# Reading an antibody interface on a DUF3168 protein

A methionine on a helix of the target, a DUF3168 domain-containing protein from Enterobacteriaceae, lay where both chains of the starting antibody Fv met the site. Every structure and binding effect described here was computed, and none was measured.

Target sequence: MTEDDLYPLLASLAGGKVYPYVAPLGSDGQPSIAPPWVIFSIITNVAADVLCGQAESVVSVQVDVYSSAITEARTIRDMALDAVQMLKPESIVKTPGYETDLRYHRATLEFQLTV

Starting Fv: VH: QVQLLESGAVLARPGTSVKISCKASGFSLADHIMHWVKQRPGQGLEWIGGNIAAGDKRMYDPKFQGRVTITADTSTSTVFMELSSLRSEDTAVYYCARADLITLSYWGQGTLVTVSS VL: DIQMTQSPSSLSASVGDRVTITCKASQDIYKWLSWYQQKPEKAPKSLIYYKGILSDGVPSRFSGSGSGTDYTLTISSLQPEDFATYYCLQSTPYSNTFGGGTKVEIK

Backbone model:
């Protein structure tokens, strides 16, 4: 599982403003794009070993939606969850937030995939 | 105010190409996916393709793959659609549209392309 | 490729009637669907998208519902200005397909 497996499923969200790990930054170190935008991150968890020498990995995926409107952030997060359903996500967690430094609402989606 | 202004009507011969434009005002092309939609006289709507400016990506319906090219010029805030090897069934109105999420919220006025021998 | 079957292709109704239009997808589209109204010689107008979210300025007599492969547009009390052709559009990633359209005529 790589970014190239996830990006196509998320790519139409937020007007195409979908980025792995970090949003585009300006010279001031702040995001150089207007909300909404989507960040996704892939975190490889501890591999599960099996007796026959084939290991399965559990990856954690985090999707963060930033918007000036909380309802927009939540809508895009729900669409992200729907977009990844074909991957059969497990351990789904939705977390609200607010980025005081950026002055935007954040809606976070976390899930796990067995790869 | 969000506005999409398309180029004027085109009369073309079979086997030639046409390039039509869609000038956007009131927003940045970098923030939105722009779509092209075909409608033959008396017929329904047909999706042609789209431009994802933020990722420098294009997407096309397989029926148009190989004959259509969608480009964008952010410095002039204009999206283009070029259709090659024109046929009589390409006679249609061509719309550009801006997507908000999955919905096509703003539409150009349409460009009539007439293909005749 | 995802096929969209829209029905009926046309219907006639009286002012005040409840009108129902359906779209069926060839596979699950996870509510990634929108509805449009088009009047003769005009560009389409966005009505409803996703989980039944109304586009700006759309009257509340319009509603959308559905999940999986089956989706419905409802006009709860048809008005004279609702005489138009209606289209659904599925928009799963990198795939966009219009339904065939439904022409709504006032009796």

The prefixes H: and L: mark the binder's heavy and light chains, while target residues, such as that methionine, M79, have no prefix. Numbering is sequential along each chain and follows no antibody scheme.

## 1. H:L101I and L:W32F

In the starting design, H:L101 in CDR-H3 touched I76 and M79, while L:W32 in CDR-L1 lay against L13, M79 and A83. Once both substitutions were made, the binder was predicted to grip the target more tightly, and this variant became the current lead.

H:I101 met E72 and M79, and L:F32 met M79, D82 and A83. The backbones of H:I101 and H:I33 hydrogen-bonded to that of G15, and L:K31 gained a salt bridge to D82, although H:D31 lost its bridge to K17. The loops may have settled into a better fit, but neither substitution could be credited alone.

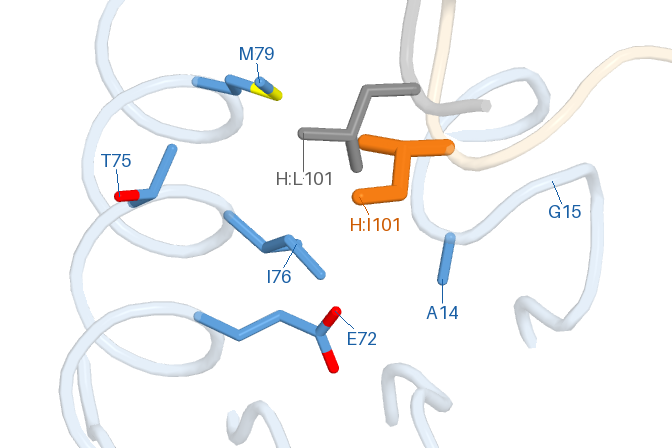
H:L101I near G15, E72, I76 and M79, with the old side chain in gray, the new one in orange and target residues in blue. Dashes in these pictures mark polar contacts in a single prediction; the description keeps to bonds found in a majority of the models.

## 2. H:I102F

H:I102 in CDR-H3 rested against L13 and M79. Relative to the current lead, phenylalanine seemed to strongly disfavor complex formation in the model, and it was discarded.

The ring touched S12 and L13 but not M79, and both backbone hydrogen bonds to G15 disappeared, with H:I101 bonding to S12 instead. The bulkier side chain probably pushed the loop out of position.

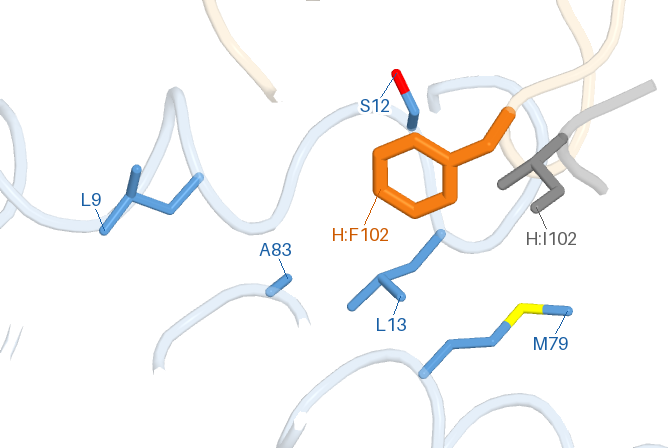
H:I102F beside target S12, L13 and M79.

## 3. H:G55M

H:G55 in CDR-H2 had no lasting contact with the target. The modeled complex suggested that methionine tightened binding, and the variant became the current lead.

H:M55 reached Y7 and P20, and neighboring H:A54 picked up Y19. A long, flexible, nonpolar side chain can mold itself against rings, so it likely covered surface that glycine had left open.

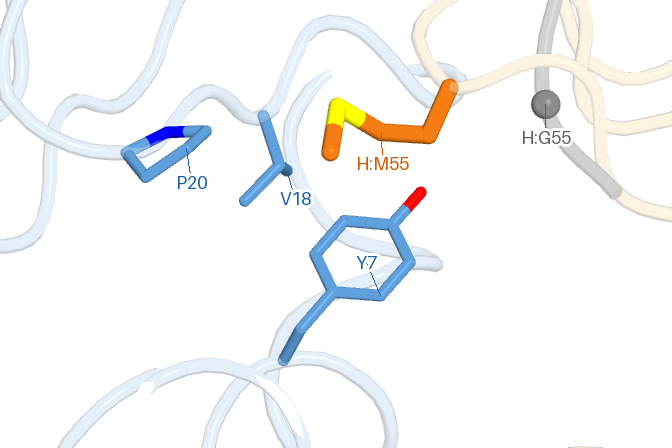
H:G55M with target Y7, V18 and P20.

## 4. L:P93M

L:P93 in CDR-L3 sat against P8 and L9. With methionine there, the binder was expected to hold the target about as tightly as the current lead did, so proline stayed.

L:M93 kept L9 and exchanged P8 for M86. Contacts elsewhere also came and went, and the gains may simply have offset the losses.

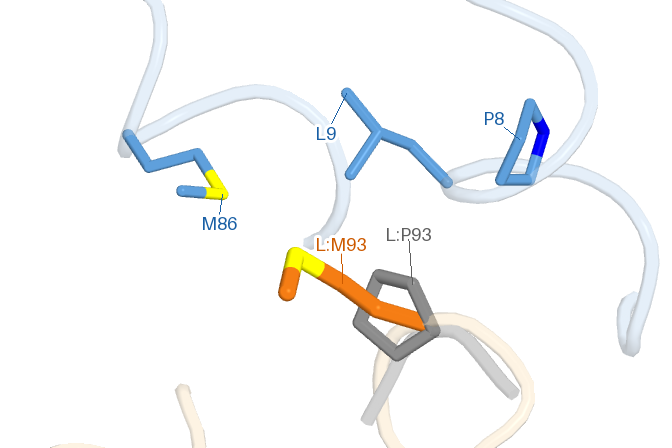
L:P93M near target P8, L9 and M86.

## 5. H:I102N

In the current lead, H:I102 touched S12, L13 and M79. Asparagine appeared to disfavor the computed complex and was not kept.

H:N102 only grazed M79, and both the hydrogen bond from H:I101 to G15 and the salt bridge from L:K31 to D82 were lost. An amide is costly to bury without hydrogen-bond partners, which probably made it a poor match for this largely nonpolar patch.

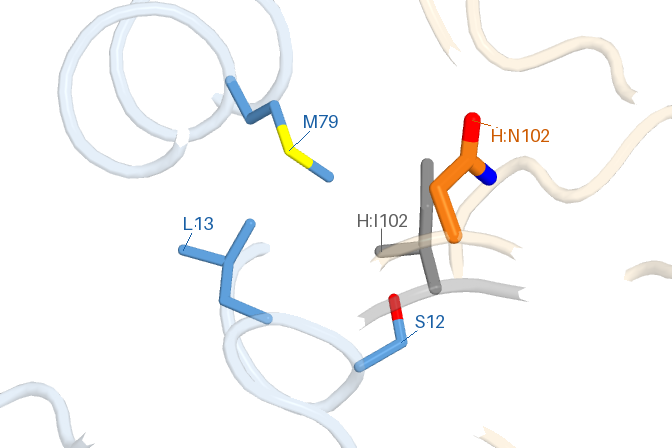
H:I102N with target S12, L13 and M79.

## 6. H:D31G

H:D31 in CDR-H1 lay against K17. The model suggested that glycine loosened binding compared with the current lead, so aspartate remained.

H:G31 made only glancing contact with G15, G16, K17 and Y19, and CDR-H2 lost its packing against Y19 and P20. Removing a negative side chain beside a lysine, or making the loop more flexible, could have caused the decline.

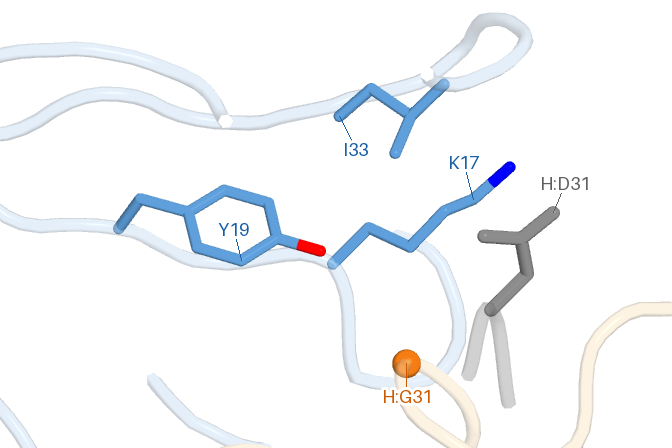
H:D31G near the target's K17, Y19 and I33.

## 7. L:Y50V

L:Y50 in CDR-L2 pressed against M79 and D82 and hydrogen-bonded to D82 and the backbone of D78. Once valine replaced it, the predicted grip was far looser than the current lead's, and the variant was dropped.

No reliable bound arrangement emerged, so the new contacts were unknown. Valine has neither tyrosine's reach nor its hydroxyl, and presumably could not supply the same combination of packing and hydrogen bonds.

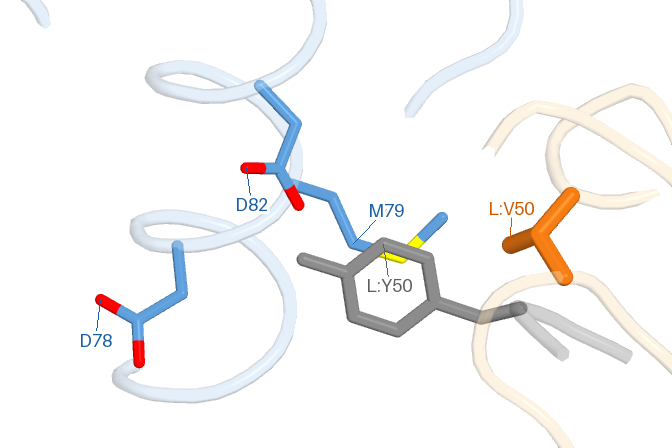
L:Y50V with target D78, M79 and D82.

## 8. H:I33L

H:I33 in CDR-H1 contacted G15 and G16 and shared a backbone hydrogen bond with G15. Relative to the current lead, leucine seemed to leave predicted complex formation unaffected, and isoleucine was retained.

H:L33 packed against S12 instead but kept the bond to G15. That bond needs no side-chain atoms, which may explain why either isomer served.

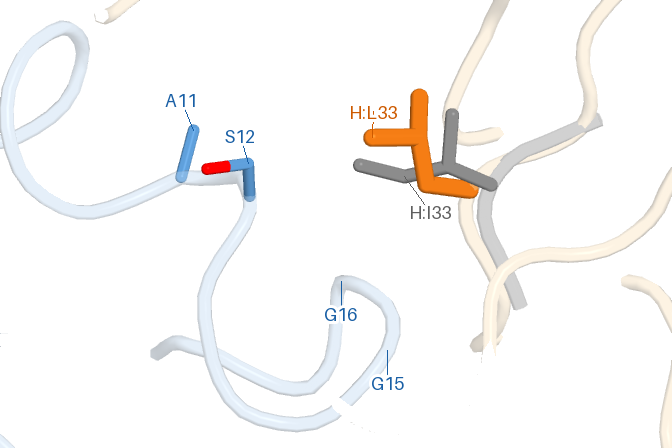
H:I33L near target S12, G15 and G16.

## 9. H:K57Q

H:K57 in CDR-H2 leaned on Y7. The modeled complex suggested that glutamine did not appreciably change binding, and the current lead stood.

H:Q57 scarcely reached Y7, and no other contacts changed. Lysine's charge and its contact with the ring had apparently contributed little.

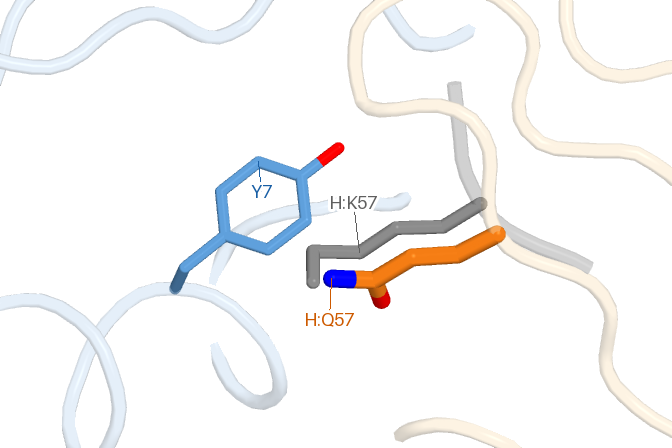
H:K57Q beside target Y7.

## 10. L:F32L

L:F32 covered M79, D82 and A83. With leucine in its place, the binder was predicted to hold the target much more loosely than the current lead did, so phenylalanine stayed.

L:L32 still met M79 and A83 but lost D82. The neighboring L:K31 salt bridge also vanished, as did the contact between H:I102 and L13. A flat phenyl ring may have seated the loop on the helix in a way that branched leucine could not.

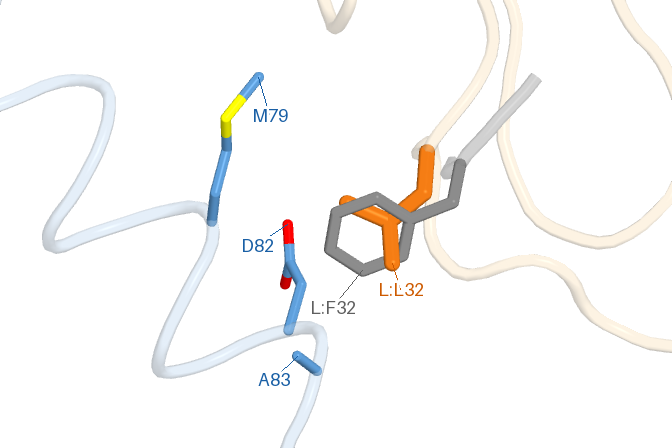
L:F32L with target M79, D82 and A83.

## 11. L:K31L

L:K31 in CDR-L1 formed a salt bridge with D82. Against the current lead, leucine seemed to disfavor complex formation in the model and was set aside.

L:L31 merely brushed D82, and several packing contacts shifted elsewhere. Leucine cannot pair with a carboxylate, so the missing charge was the likeliest cause.

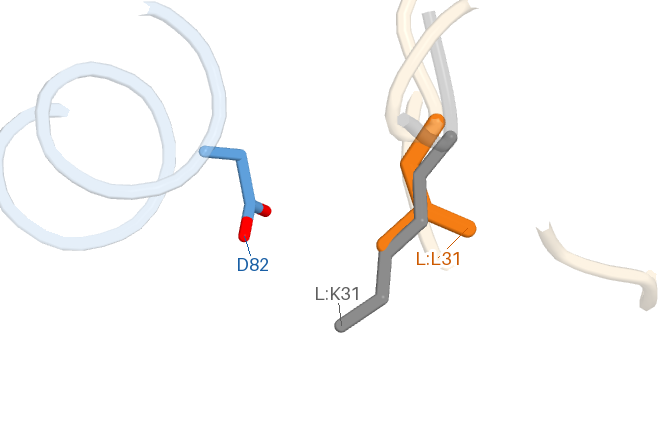
L:K31L beside target D82.

## 12. H:K57P and H:I102V

H:K57 touched Y7, while H:I102 touched S12, L13 and M79. The computed complex indicated that the pair of substitutions loosened binding versus the current lead, and neither was carried forward.

H:P57 had no stable target contact, and H:V102 kept L13 and M79 but not S12. Proline might have strained CDR-H2, or the smaller valine might have underfilled its site. This variant could not separate the two.

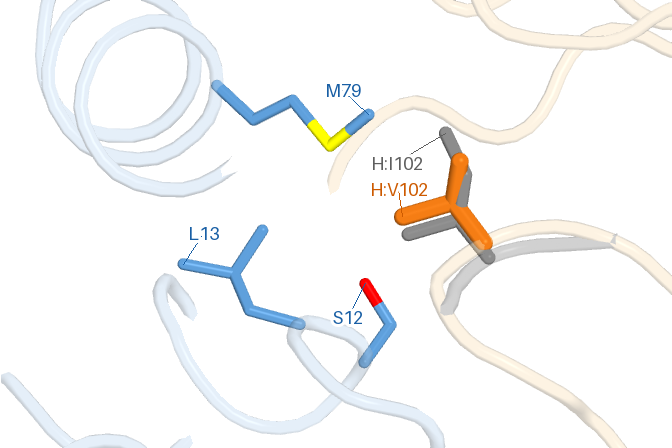
H:I102V with target S12, L13 and M79.

## 13. L:Y30N

L:Y30 in CDR-L1 lay along D82, Q85 and M86. After the change to asparagine, the binder was expected to grip about as tightly as the current lead, which was kept.

L:N30 retained only a faint contact with D82. Losing the ring's packing at so little cost suggested that this position was peripheral: a residue can touch the target without contributing much.

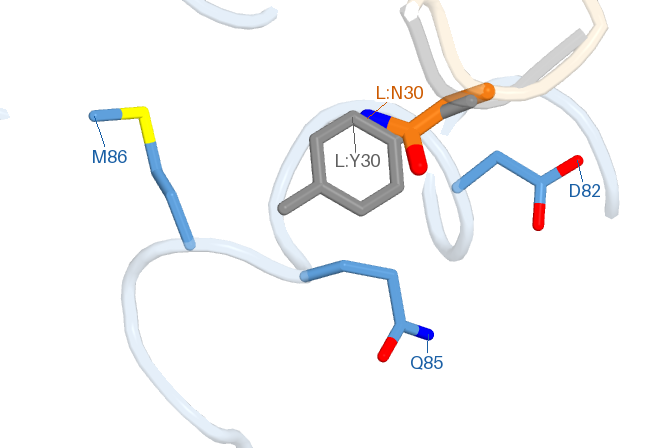
L:Y30N near target D82, Q85 and M86.

## 14. L:Y30F

The same tyrosine, still against D82, Q85 and M86, next lost only its hydroxyl. Phenylalanine appeared to leave modeled complex formation unchanged from the current lead and was not adopted.

L:F30 touched D82 and Q85. The hydroxyl had made no hydrogen bond to the target, which probably explained why it was dispensable.

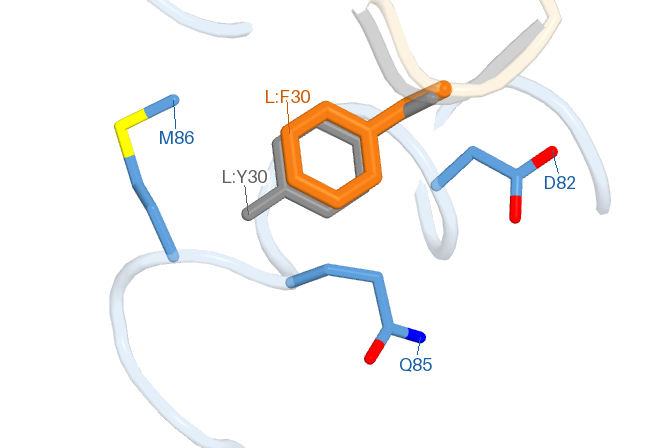
L:Y30F near target D82, Q85 and M86.

## 15. H:M55I and L:Y30F

H:M55 spanned Y7 and P20, and L:Y30 contacted D82, Q85 and M86. The model suggested that these substitutions together weakened binding, so the current lead stayed.

H:I55 reached only Y7, H:K57 lost its contact with that ring, and L:F30 met Q85 and M86. Because L:Y30F alone had been neutral, H:M55I was the likelier cause, perhaps because isoleucine is shorter and stiffer than methionine.

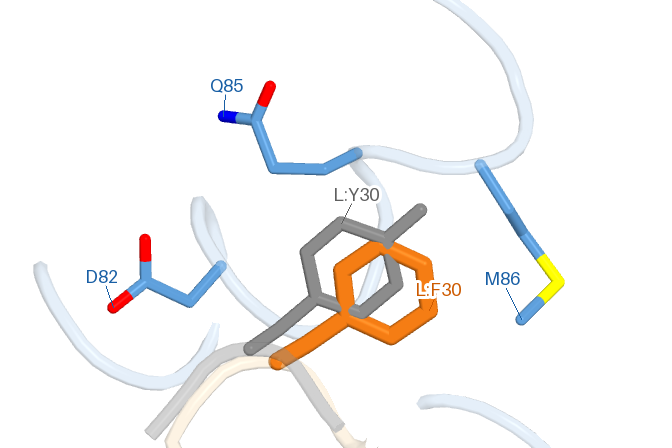
L:Y30F, one of the paired substitutions, with target D82, Q85 and M86.

## 16. H:K57Y

H:K57 touched only Y7. Once tyrosine was installed, the binder was predicted to grip more tightly, and this variant became the current lead.

H:Y57 lay against Y7, P8 and A11. H:I52 gained contacts with A11 and G16, and H:D31 hydrogen-bonded to Y19, though H:M55 left P20. The broad ring likely covered a stretch of helix that lysine and glutamine had left mostly unused.

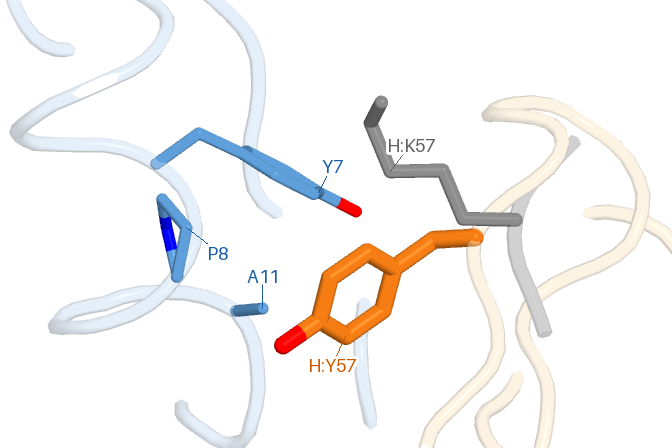
H:K57Y with target Y7, P8 and A11.

## 17. H:Y57K and L:Y94W

H:Y57 covered Y7, P8 and A11, while L:Y94 in CDR-L3 touched P8 and L9. Relative to the current lead, the two substitutions seemed to disfavor the predicted complex, and both were rejected.

H:K57 again met only Y7, L:W94 touched P8 and A11, and H:I52 lost A11. Undoing the previous gain could account for the result, leaving tryptophan's own effect uncertain.

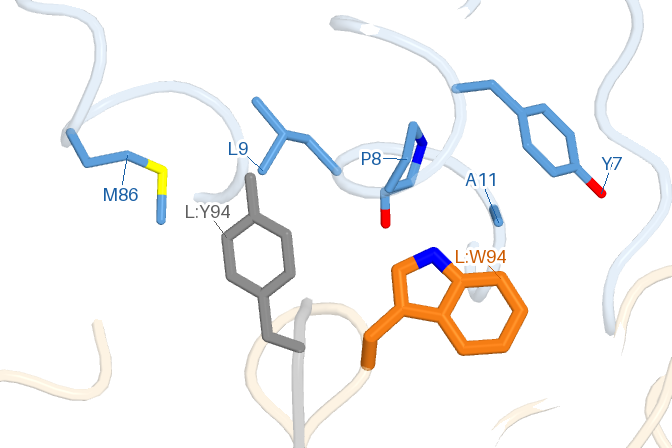
L:Y94W near target P8, L9 and A11.

## The final design

Variant 16 was the best overall, with predicted binding far better than the starting design's. It carried H:G55M, H:K57Y, H:L101I and L:W32F, and its interface was modeled with confidence.

Final Fv: VH: QVQLLESGAVLARPGTSVKISCKASGFSLADHIMHWVKQRPGQGLEWIGGNIAAMDYRMYDPKFQGRVTITADTSTSTVFMELSSLRSEDTAVYYCARADIITLSYWGQGTLVTVSS VL: DIQMTQSPSSLSASVGDRVTITCKASQDIYKFLSWYQQKPEKAPKSLIYYKGILSDGVPSRFSGSGSGTDYTLTISSLQPEDFATYYCLQSTPYSNTFGGGTKVEIK

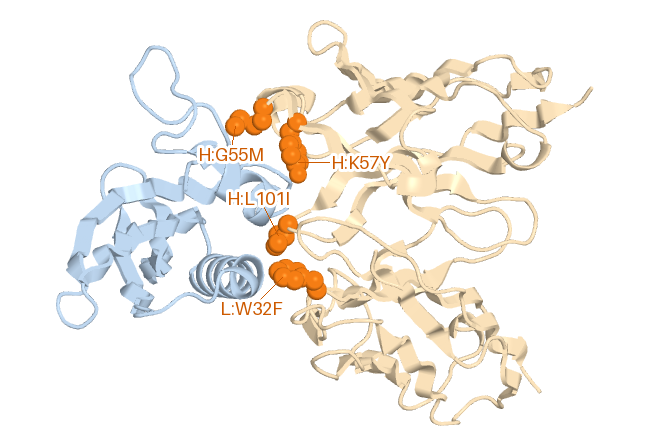
The whole final complex, with the target in pale blue, the binder in pale orange and the side chains that differ from the start as orange spheres.

## What this target wanted from a binder

On the helix bearing M79 and D82, the predictions favored aromatic packing combined with polar partners: a hydrogen-bonding tyrosine at L:50, phenylalanine at L:32 and a positive lysine at L:31. Aliphatic replacements lowered predicted binding at all three, most severely at L:50 and L:32.

Against L13 and M79, they favored a medium-sized nonpolar residue at H:102, where isoleucine beat both a bulky ring and a polar amide. H:I101 and H:I33 supplied backbone hydrogen bonds to G15, and aspartate at H:31 was preferred to glycine beside K17. Around Y7, the models rewarded reach and surface area, with methionine at H:55 and tyrosine at H:57.

L:30, L:93 and the side chain at H:33 tolerated the substitutions tried. The predictions argued mainly against crowding H:102 or making it polar, stripping the side chains from H:31 or H:55, and depriving D82 of its partners.